Fitting a nanobody to the strands of a Caldilinea transposase

A protein surface built largely from strands poses a mixed chemical problem. Aliphatic and aromatic side chains that invite burial lie next to charged groups that need either water or a partner, and a binder must accommodate both. Here that surface belonged to a putative transposase from Caldilinea, possibly a single domain of it, and the binder was a 120-residue nanobody.

Target sequence: MAQPPAHPTARMTRMEVLHPHYASLDIHKKTVVACALTTEPNGRLRRQIRTFGTMTAELLALGDRLQTLGVRTVVMESTSEFWKPVYDLLEGRFELLVVNA

Starting nanobody: DVQLVESGGGLVQAGGSLGLSCAASGTISRLGIMGWYRQAPGKQREMVATSPVAPIKFYADSAKGRFTISRDNAKNTVYLQMNSLKPEDTAVYYCNYFPLFKPDDDSQYWGQGTQVTVSS

Here is the predicted structure of the unmutated complex.
């Protein structure tokens, strides 16, 4: 059995999350449930779930929350028309992926 | 409750190819993350590839260009096509399901693993 490789501690402090942070949005007429995948300082993956309304101020707050969590990619489904206002308000702040159901 | 069953492992010569599959039973969401991890003896388990929602795919540096993850939501199955295999790819490969819309827990599901051995 091969020995584990040596891991220099100082160099490893800059190897943060190798898995990009992203969020999935479950969008309904009056609510958006956002689930962000984040990494805690100890390397553990966490779900960060929060529900927002769909009025403009709340969608801006959703965007602010996702930015604070370090989210780069936001995923939403195109199964209804309700995703479009969310897309429009988040466009330019994140990489937006719209997927077919 | 979710159960994961891996298949496709085995012995292969360096430079060869191997396809792994993982079938999930029970209720899974197409928005949850499915993926493949591996653990070689004496090493920590490491991510190989994950597939949240198509087209999103993430690969470890060691897998990029050689491995391809794909997901068939109709069959609740995730696949890992491994090409150009090297002896350093020898490990037990584990399927993982990480549901997203669970409010509070560390819940994730693991298969029992399938051995991949790459001989030189």
């Amino acid at each position: 059995m091969a020995q584990p490789p040596a891991h220099p501690t100082a160099r490893m402090t800059r190897m943060e999350v190798l898995h990009p942070h992203y969020a999935s949005l479950d969008i309904h007429k009056k609510t958006v449930v956002a689930c962000a995948l984040t990494t805690e300082p100890n390397g553990r993956l966490r779900r960060q779930i929060r529900t927002f309304g769909t009025m403009t101020a709340e969608l801006l707050a959703l965007g602010d929350r996702l930015q604070t969590l370090g989210v780069r990619t936001v995923v939403m489904e195109s199964t209804s028309e309700f995703w479009k206002p969310v897309y429009d308000l988040l466009e330019g702040r994140f990489e937006l992926l719209v997927v077919n159901a | 409750d979710v159960q994961l069953v891996e298949s496709g492992g085995g012995l292969v010569q360096a430079g060869g190819s191997l396809g792994l599959s993982c079938a999930a039973s029970g209720t899974i969401s197409r928005l949850g993350i499915m993926g493949w991890y591996r653990q070689a003896p004496g090493k920590q388990r490491e991510m190989v590839a994950t597939s949240p929602v198509a087209p999103i795919k993430f690969y470890a540096d060691s897998a990029k260009g050689r491995f391809t993850i794909s997901r068939d939501n109709a069959k609740n199955t995730v696949y890992l096509q491994m090409n150009s295999l090297k002896p350093e790819d020898t490990a037990v490969y584990y399927c993982n399901y990480f549901p997203l819309f669970k409010p509070d827990d560390d819940s994730q599901y693991w298969g029992q693993g399938t051995q991949v051995t790459v001989s030189s």

All structures and binding outcomes below came from computation, with no experimental measurement behind them. Numbering is sequential along each chain and follows no antibody scheme. Each variant was built on, and compared with, the best design so far, called the incumbent.

In the starting model, the nanobody's CDR1 met target E77 through R30 and L31, while CDR2 lay against target Y22, V75, L97 and V99. In CDR3, F98 touched target L37, L45 and R47, and F101 rested on target S24, D26, V33 and C35.

Under F58N/L100P, predicted binding was better. In CDR2, F58 had covered target H19, P20 and Y22, whereas the smaller asparagine lay against target L18 and P20. In CDR3, L100 had packed against target C35, which proline only grazed. Binder L31, I33 and F98 gained contacts, so a better seating of the neighbors may have outweighed the lost bulk. Both substitutions were carried forward.

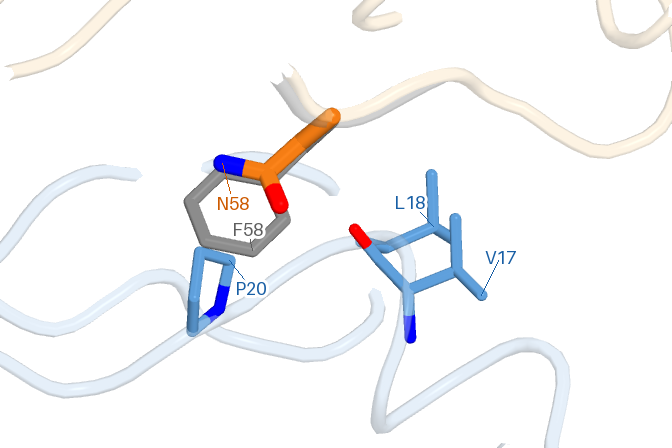
F58N near target V17, L18 and P20, with the old binder laid onto the new pose and the old side chain gray, the new one orange and target residues blue. The close-ups each come from a single predicted structure, whose polar contacts are dashed; the text follows the consensus of the predictions, so the two can differ.

For this binder, F101Y/D106S was predicted to hinder binding severely. Binder F101 had nestled among target S24, L25, D26, V33 and C35, while binder D106 had no steady partner. The variant could not be placed with confidence. A hydroxyl forced into the phenylalanine's site was a plausible cause, although the second substitution could not be excluded.

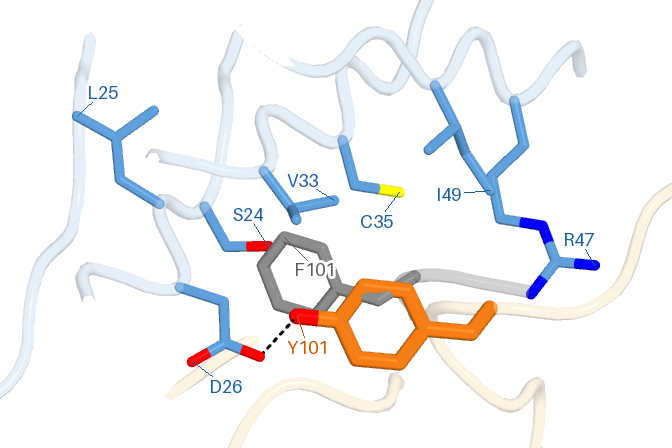
F101Y among target S24, L25, D26, V33 and C35.

Computed affinity was badly compromised by R30Y/P52L/F101M. Binder R30 had hydrogen-bonded to the backbone of target N100, and binder P52 had touched target Y22. No reliable pose emerged to show what replaced these contacts. Flexible methionine may have been a poor substitute for the flat ring at 101, but the three substitutions were not separated.

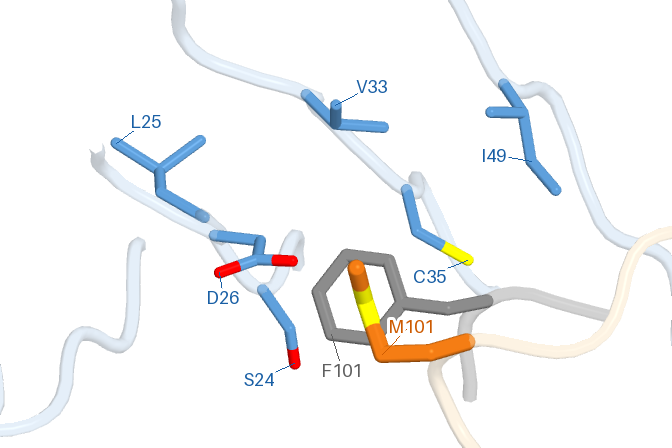
F101M beside target S24, D26, V33 and C35, with the variant laid onto the earlier design's pose.

R30V/P100R was expected to render the binder far less potent than the incumbent, and again the pose was uncertain. Valine could not make the side-chain hydrogen bond from binder position 30 to target N100. Binder P100 had sat lightly by target C35 and R47, so a long cation there may have met crowding or repulsion.

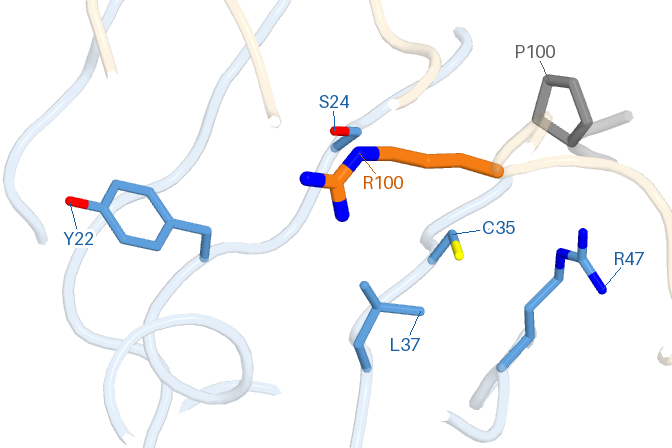
P100R near target S24, C35, L37 and R47.

The predicted outcome of L31I/K102R was a large loss of affinity. Binder L31 had packed against target S24, V75 and E77, with a backbone hydrogen bond to target Y22, and binder K102 had leaned on target R47. Both substitutions were conservative, yet no dependable complex resulted. Isoleucine branches closer to the backbone than leucine and perhaps fitted poorly, though the arginine might also have been responsible.

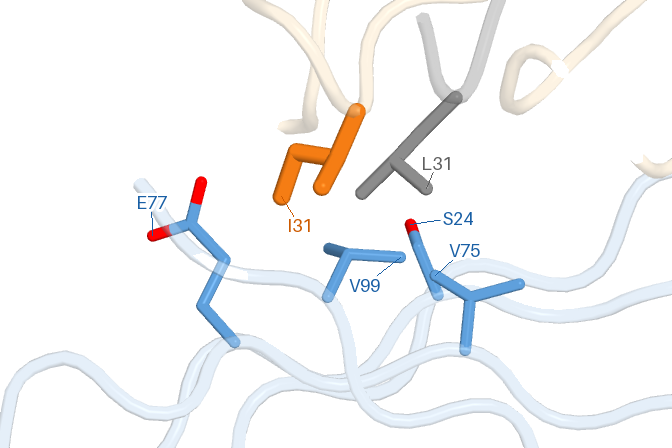
L31I beside target S24, V75, E77 and V99.

With R30Q/P52L, modelled binding was better. Glutamine at binder position 30 kept the bond to the target N100 backbone, added one to target E77 and packed against target V99, a suitable role for a neutral amide between polar and nonpolar groups. Binder L52 touched target Y22 as proline had, and binder V53 and I56 picked up target V99 and L97. This variant became the incumbent, suggesting that P52L had not by itself caused the earlier loss.

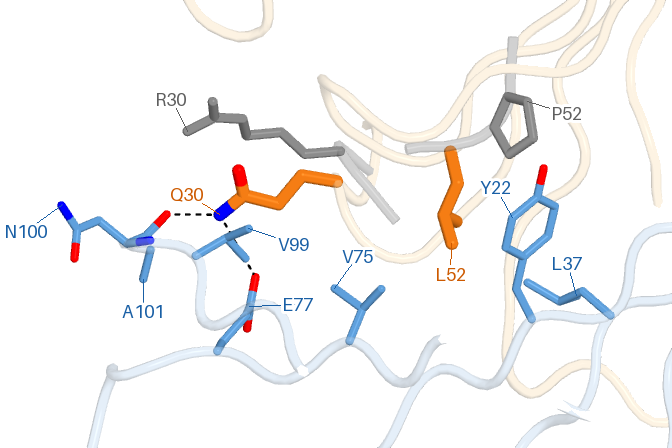
R30Q and P52L with target Y22, E77, V99 and N100.

V53I/P99A/K102Q/S107N was predicted to help binding. In a shifted pose, the larger I53 of the binder exchanged target V75 for L97 while keeping V99. Binder Q102 retained the backbone hydrogen bond to target R47 and removed a positive charge beside it, whereas binder A99 and N107 lost their bonds to that residue. Binder K57 gained a salt bridge to target E16 and binder N58 bonded to the target H19 backbone, although binder Q30 lost its bond to target E77. All four substitutions were retained, with no way to divide the credit.

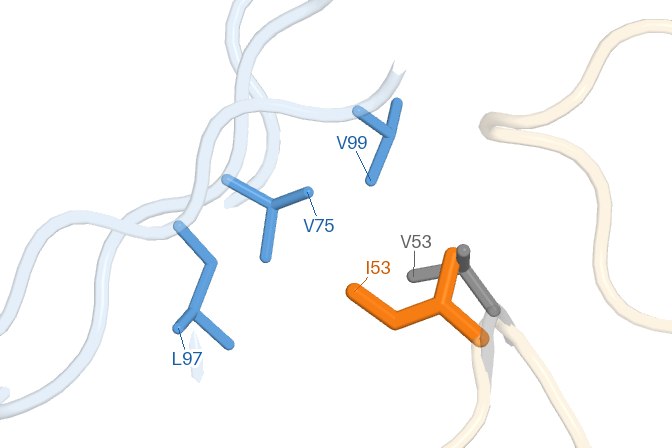
V53I against target V75, L97 and V99, with the old binder laid onto the new pose.

Predicted affinity fell sharply with I56Q/D104S. Binder I56 had spanned target H19, Y22 and L97, but glutamine kept only Y22. At binder position 104, a salt bridge to target R47 became a hydrogen bond. The pose moved, and binder I53 lost target L97 and V99. Both reduced hydrophobic cover and the missing charge pair could have contributed.

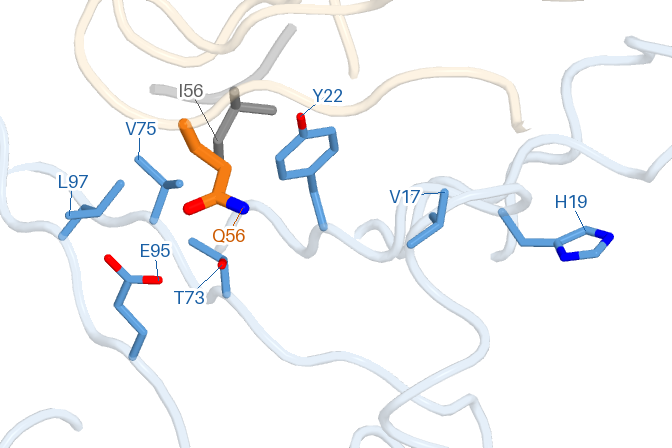
I56Q near target H19, Y22 and L97.

L52I/F98M was expected to leave the binder much less potent. Binder L52 had by then reached both Y22 and V75 of the target, while isoleucine reached only Y22. Binder F98 had packed against target L45 and R47, whereas methionine barely brushed R47. Both replacements were hydrophobic, which suggested that shape and reach mattered as well.

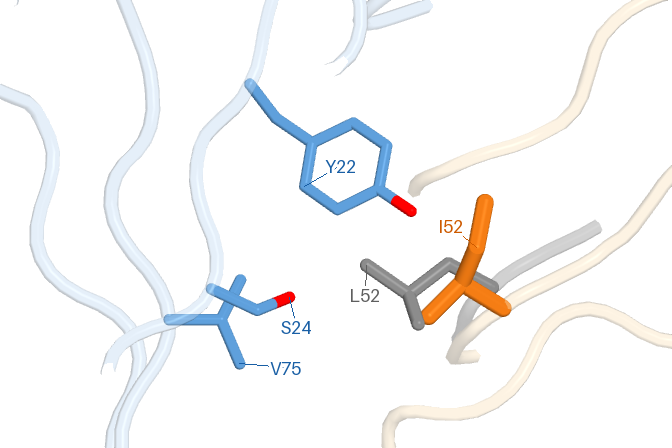
L52I beside target Y22, S24 and V75.

For N58F/N107A, the prediction was a steep loss of affinity. Binder N58 had hydrogen-bonded to target T39 and the target H19 backbone. The restored phenylalanine could make neither bond and settled on target P20 and Y22, while the pose shifted and binder L31 and I33 lost contacts. Binder position 107 scarcely met target R47 either way, making position 58 the likelier cause.

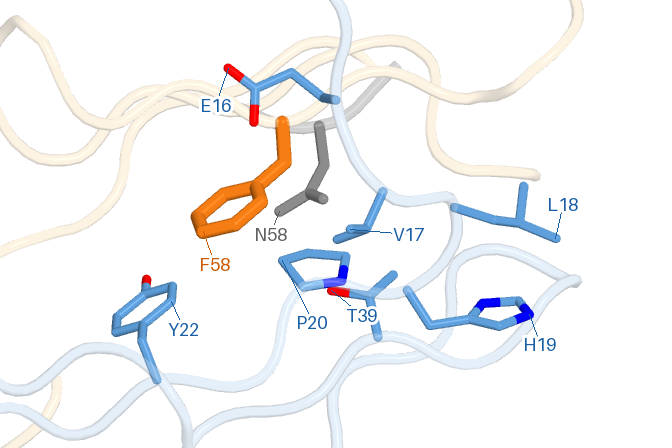
N58F near target H19, P20, Y22 and T39.

Under Q30S/L52P/K57I, computed binding was worse, though less drastically. Binder S30 hydrogen-bonded to target E77 but gave up the glutamine's packing against target E77 and A101. Proline at binder position 52 kept target Y22 and lost V75. Binder I57 forfeited the salt bridge to target E16 and only skimmed target L18. Any of these losses might have mattered.

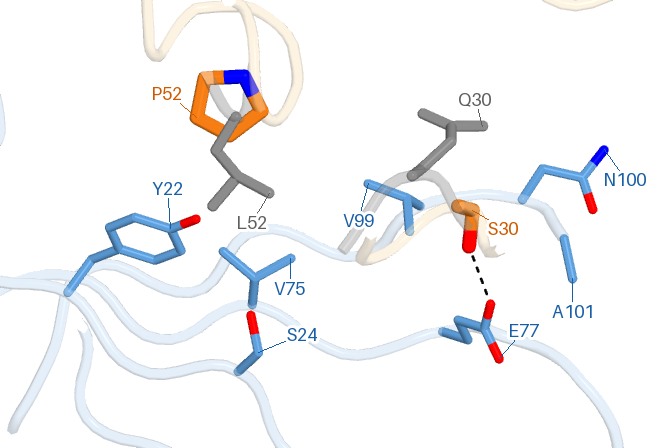
Q30S and L52P with target Y22, V75, E77 and A101.

For this binder, P55E/K57T/P103R helped predicted binding. Binder P55 had made backbone hydrogen bonds to target V17 and H19, and binder K57 had paired with target E16, yet neither replacement held a steady contact. Binder position 103 remained barely in touch with target R47. Elsewhere, binder L31 regained target S24, binder I53 regained target V75, and binder L52 traded V75 for target L37. The contacts did not clearly explain the gain, but they showed that the E16 salt bridge was dispensable. The variant became the incumbent.

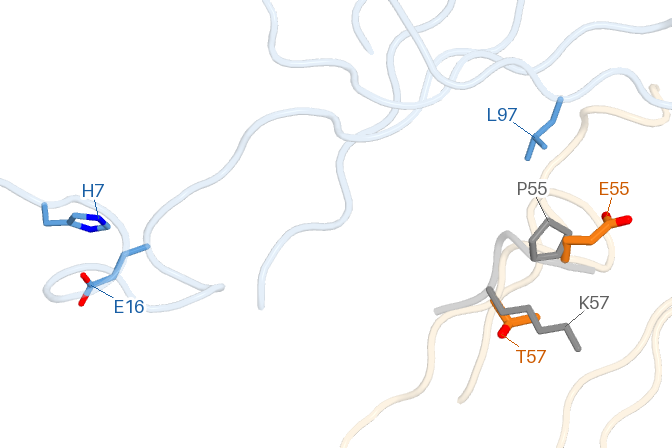
K57T and P55E with target H7, E16 and L97.

Modelled affinity was heavily compromised by L31T/I56N/R103Y. Binder L31 had packed against target S24, V75, M76 and E77; threonine kept V75 and E77 and bonded to S24 through its backbone. Binder N56 kept target L97 but exchanged target Y22 for a hydrogen bond to target E95. Binder Y103 gained target I49 and a backbone bond to target R47. The pose shifted, and the new polar contacts apparently failed to repay the lost packing.

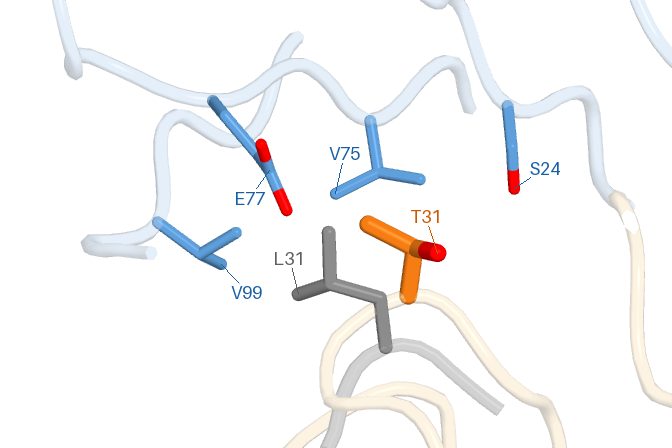
L31T near target S24, V75 and E77, with the old binder laid onto the new pose.

L31Y/F98M/A99W/F101I was predicted to make the binder far less potent, and it adopted a different pose. Binder I101 left the phenylalanine's site for the patch that binder L31 had held, and binder Y31 moved to target L97 and V99. Binder M98 kept target L37 but lost L45 and R47, while binder W99 turned from target R47 to target V99 and A101. The altered shapes seemed unable to support the earlier arrangement.

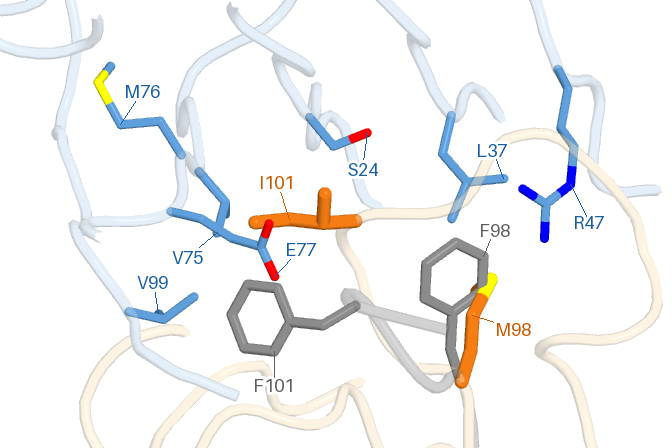
F101I and F98M with target S24, L37, R47, V75 and E77, the old binder laid onto the new pose.

The forecast for I33W/I56K/N107W was a large loss of affinity. Binder W33 kept target L37, lost L45 and added Y22 and A23. Binder K56 kept target L97 and traded Y22 for a salt bridge to target E95. Binder W107 extended from target R47 onto L37 and L45. Despite these additions, binder L31 lost target S24 and binder L52 lost target L37 as the pose shifted, so the extra bulk may have displaced better-fitting neighbors.

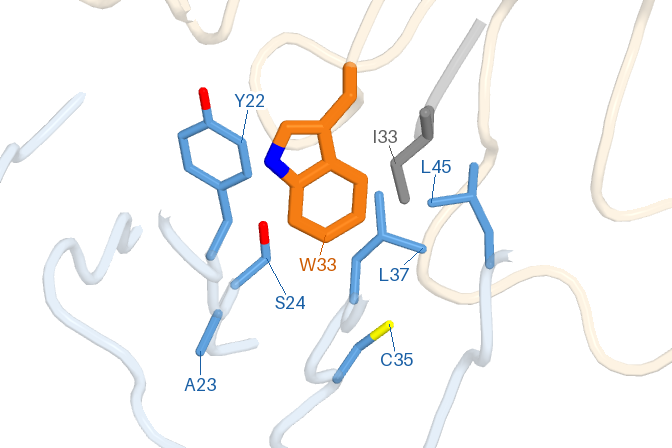
I33W beside target Y22, A23, L37 and L45.

Under L31W/N58V/F101W, predicted binding was far worse, and no trustworthy pose was found. Binder N58 had by then only a marginal contact with target T39, whereas binder L31 and F101 were closely surrounded around target S24. Tryptophan was plausibly too large for one or both sites.

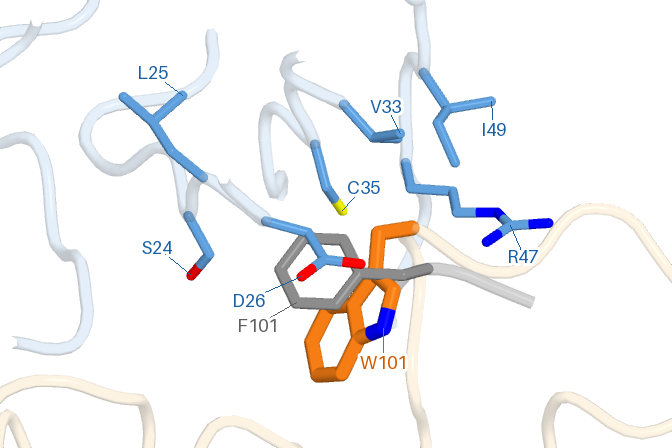
F101W among target S24, L25, D26, V33 and C35, with the variant laid onto the earlier design's pose.

The best design overall was therefore the P55E/K57T/P103R variant, which also carried F58N/L100P, R30Q/P52L and V53I/P99A/K102Q/S107N. Its modelled interface was confident, and its predicted binding was far better than that of the starting nanobody.

Final nanobody: DVQLVESGGGLVQAGGSLGLSCAASGTISQLGIMGWYRQAPGKQREMVATSLIAEITNYADSAKGRFTISRDNAKNTVYLQMNSLKPEDTAVYYCNYFAPFQRDDDNQYWGQGTQVTVSS

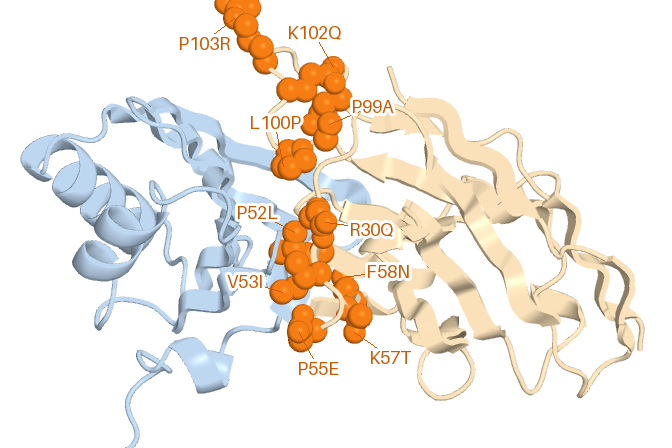
The final complex, with the target pale blue, the binder pale orange and side chains that differ from the start shown as orange spheres.

The predictions favored closely fitted hydrophobic side chains on this target's strands, although substitutions always came in groups and each positional preference remains an inference. In the binder, the favored choices were phenylalanine at 101 for the site around target V33 and C35, leucine at 31 for target S24 and V75 to E77, and F98 with I33 for target L37 and L45. Binder L52, I53 and I56 supplied aliphatic cover for target Y22, V75, L97 and V99. Neutral amides suited binder positions 30 and 58, and target R47 was met by the CDR3 backbone at 100, 102 and 104 and by a salt bridge from binder D105.

The predictions disfavored every variant that replaced binder L31, F98 or F101, even conservatively, as well as those with a polar or charged residue at 56 or with added tryptophans. They gave little reason to pursue peripheral salt bridges to target E16 or E95 at the expense of the central packing.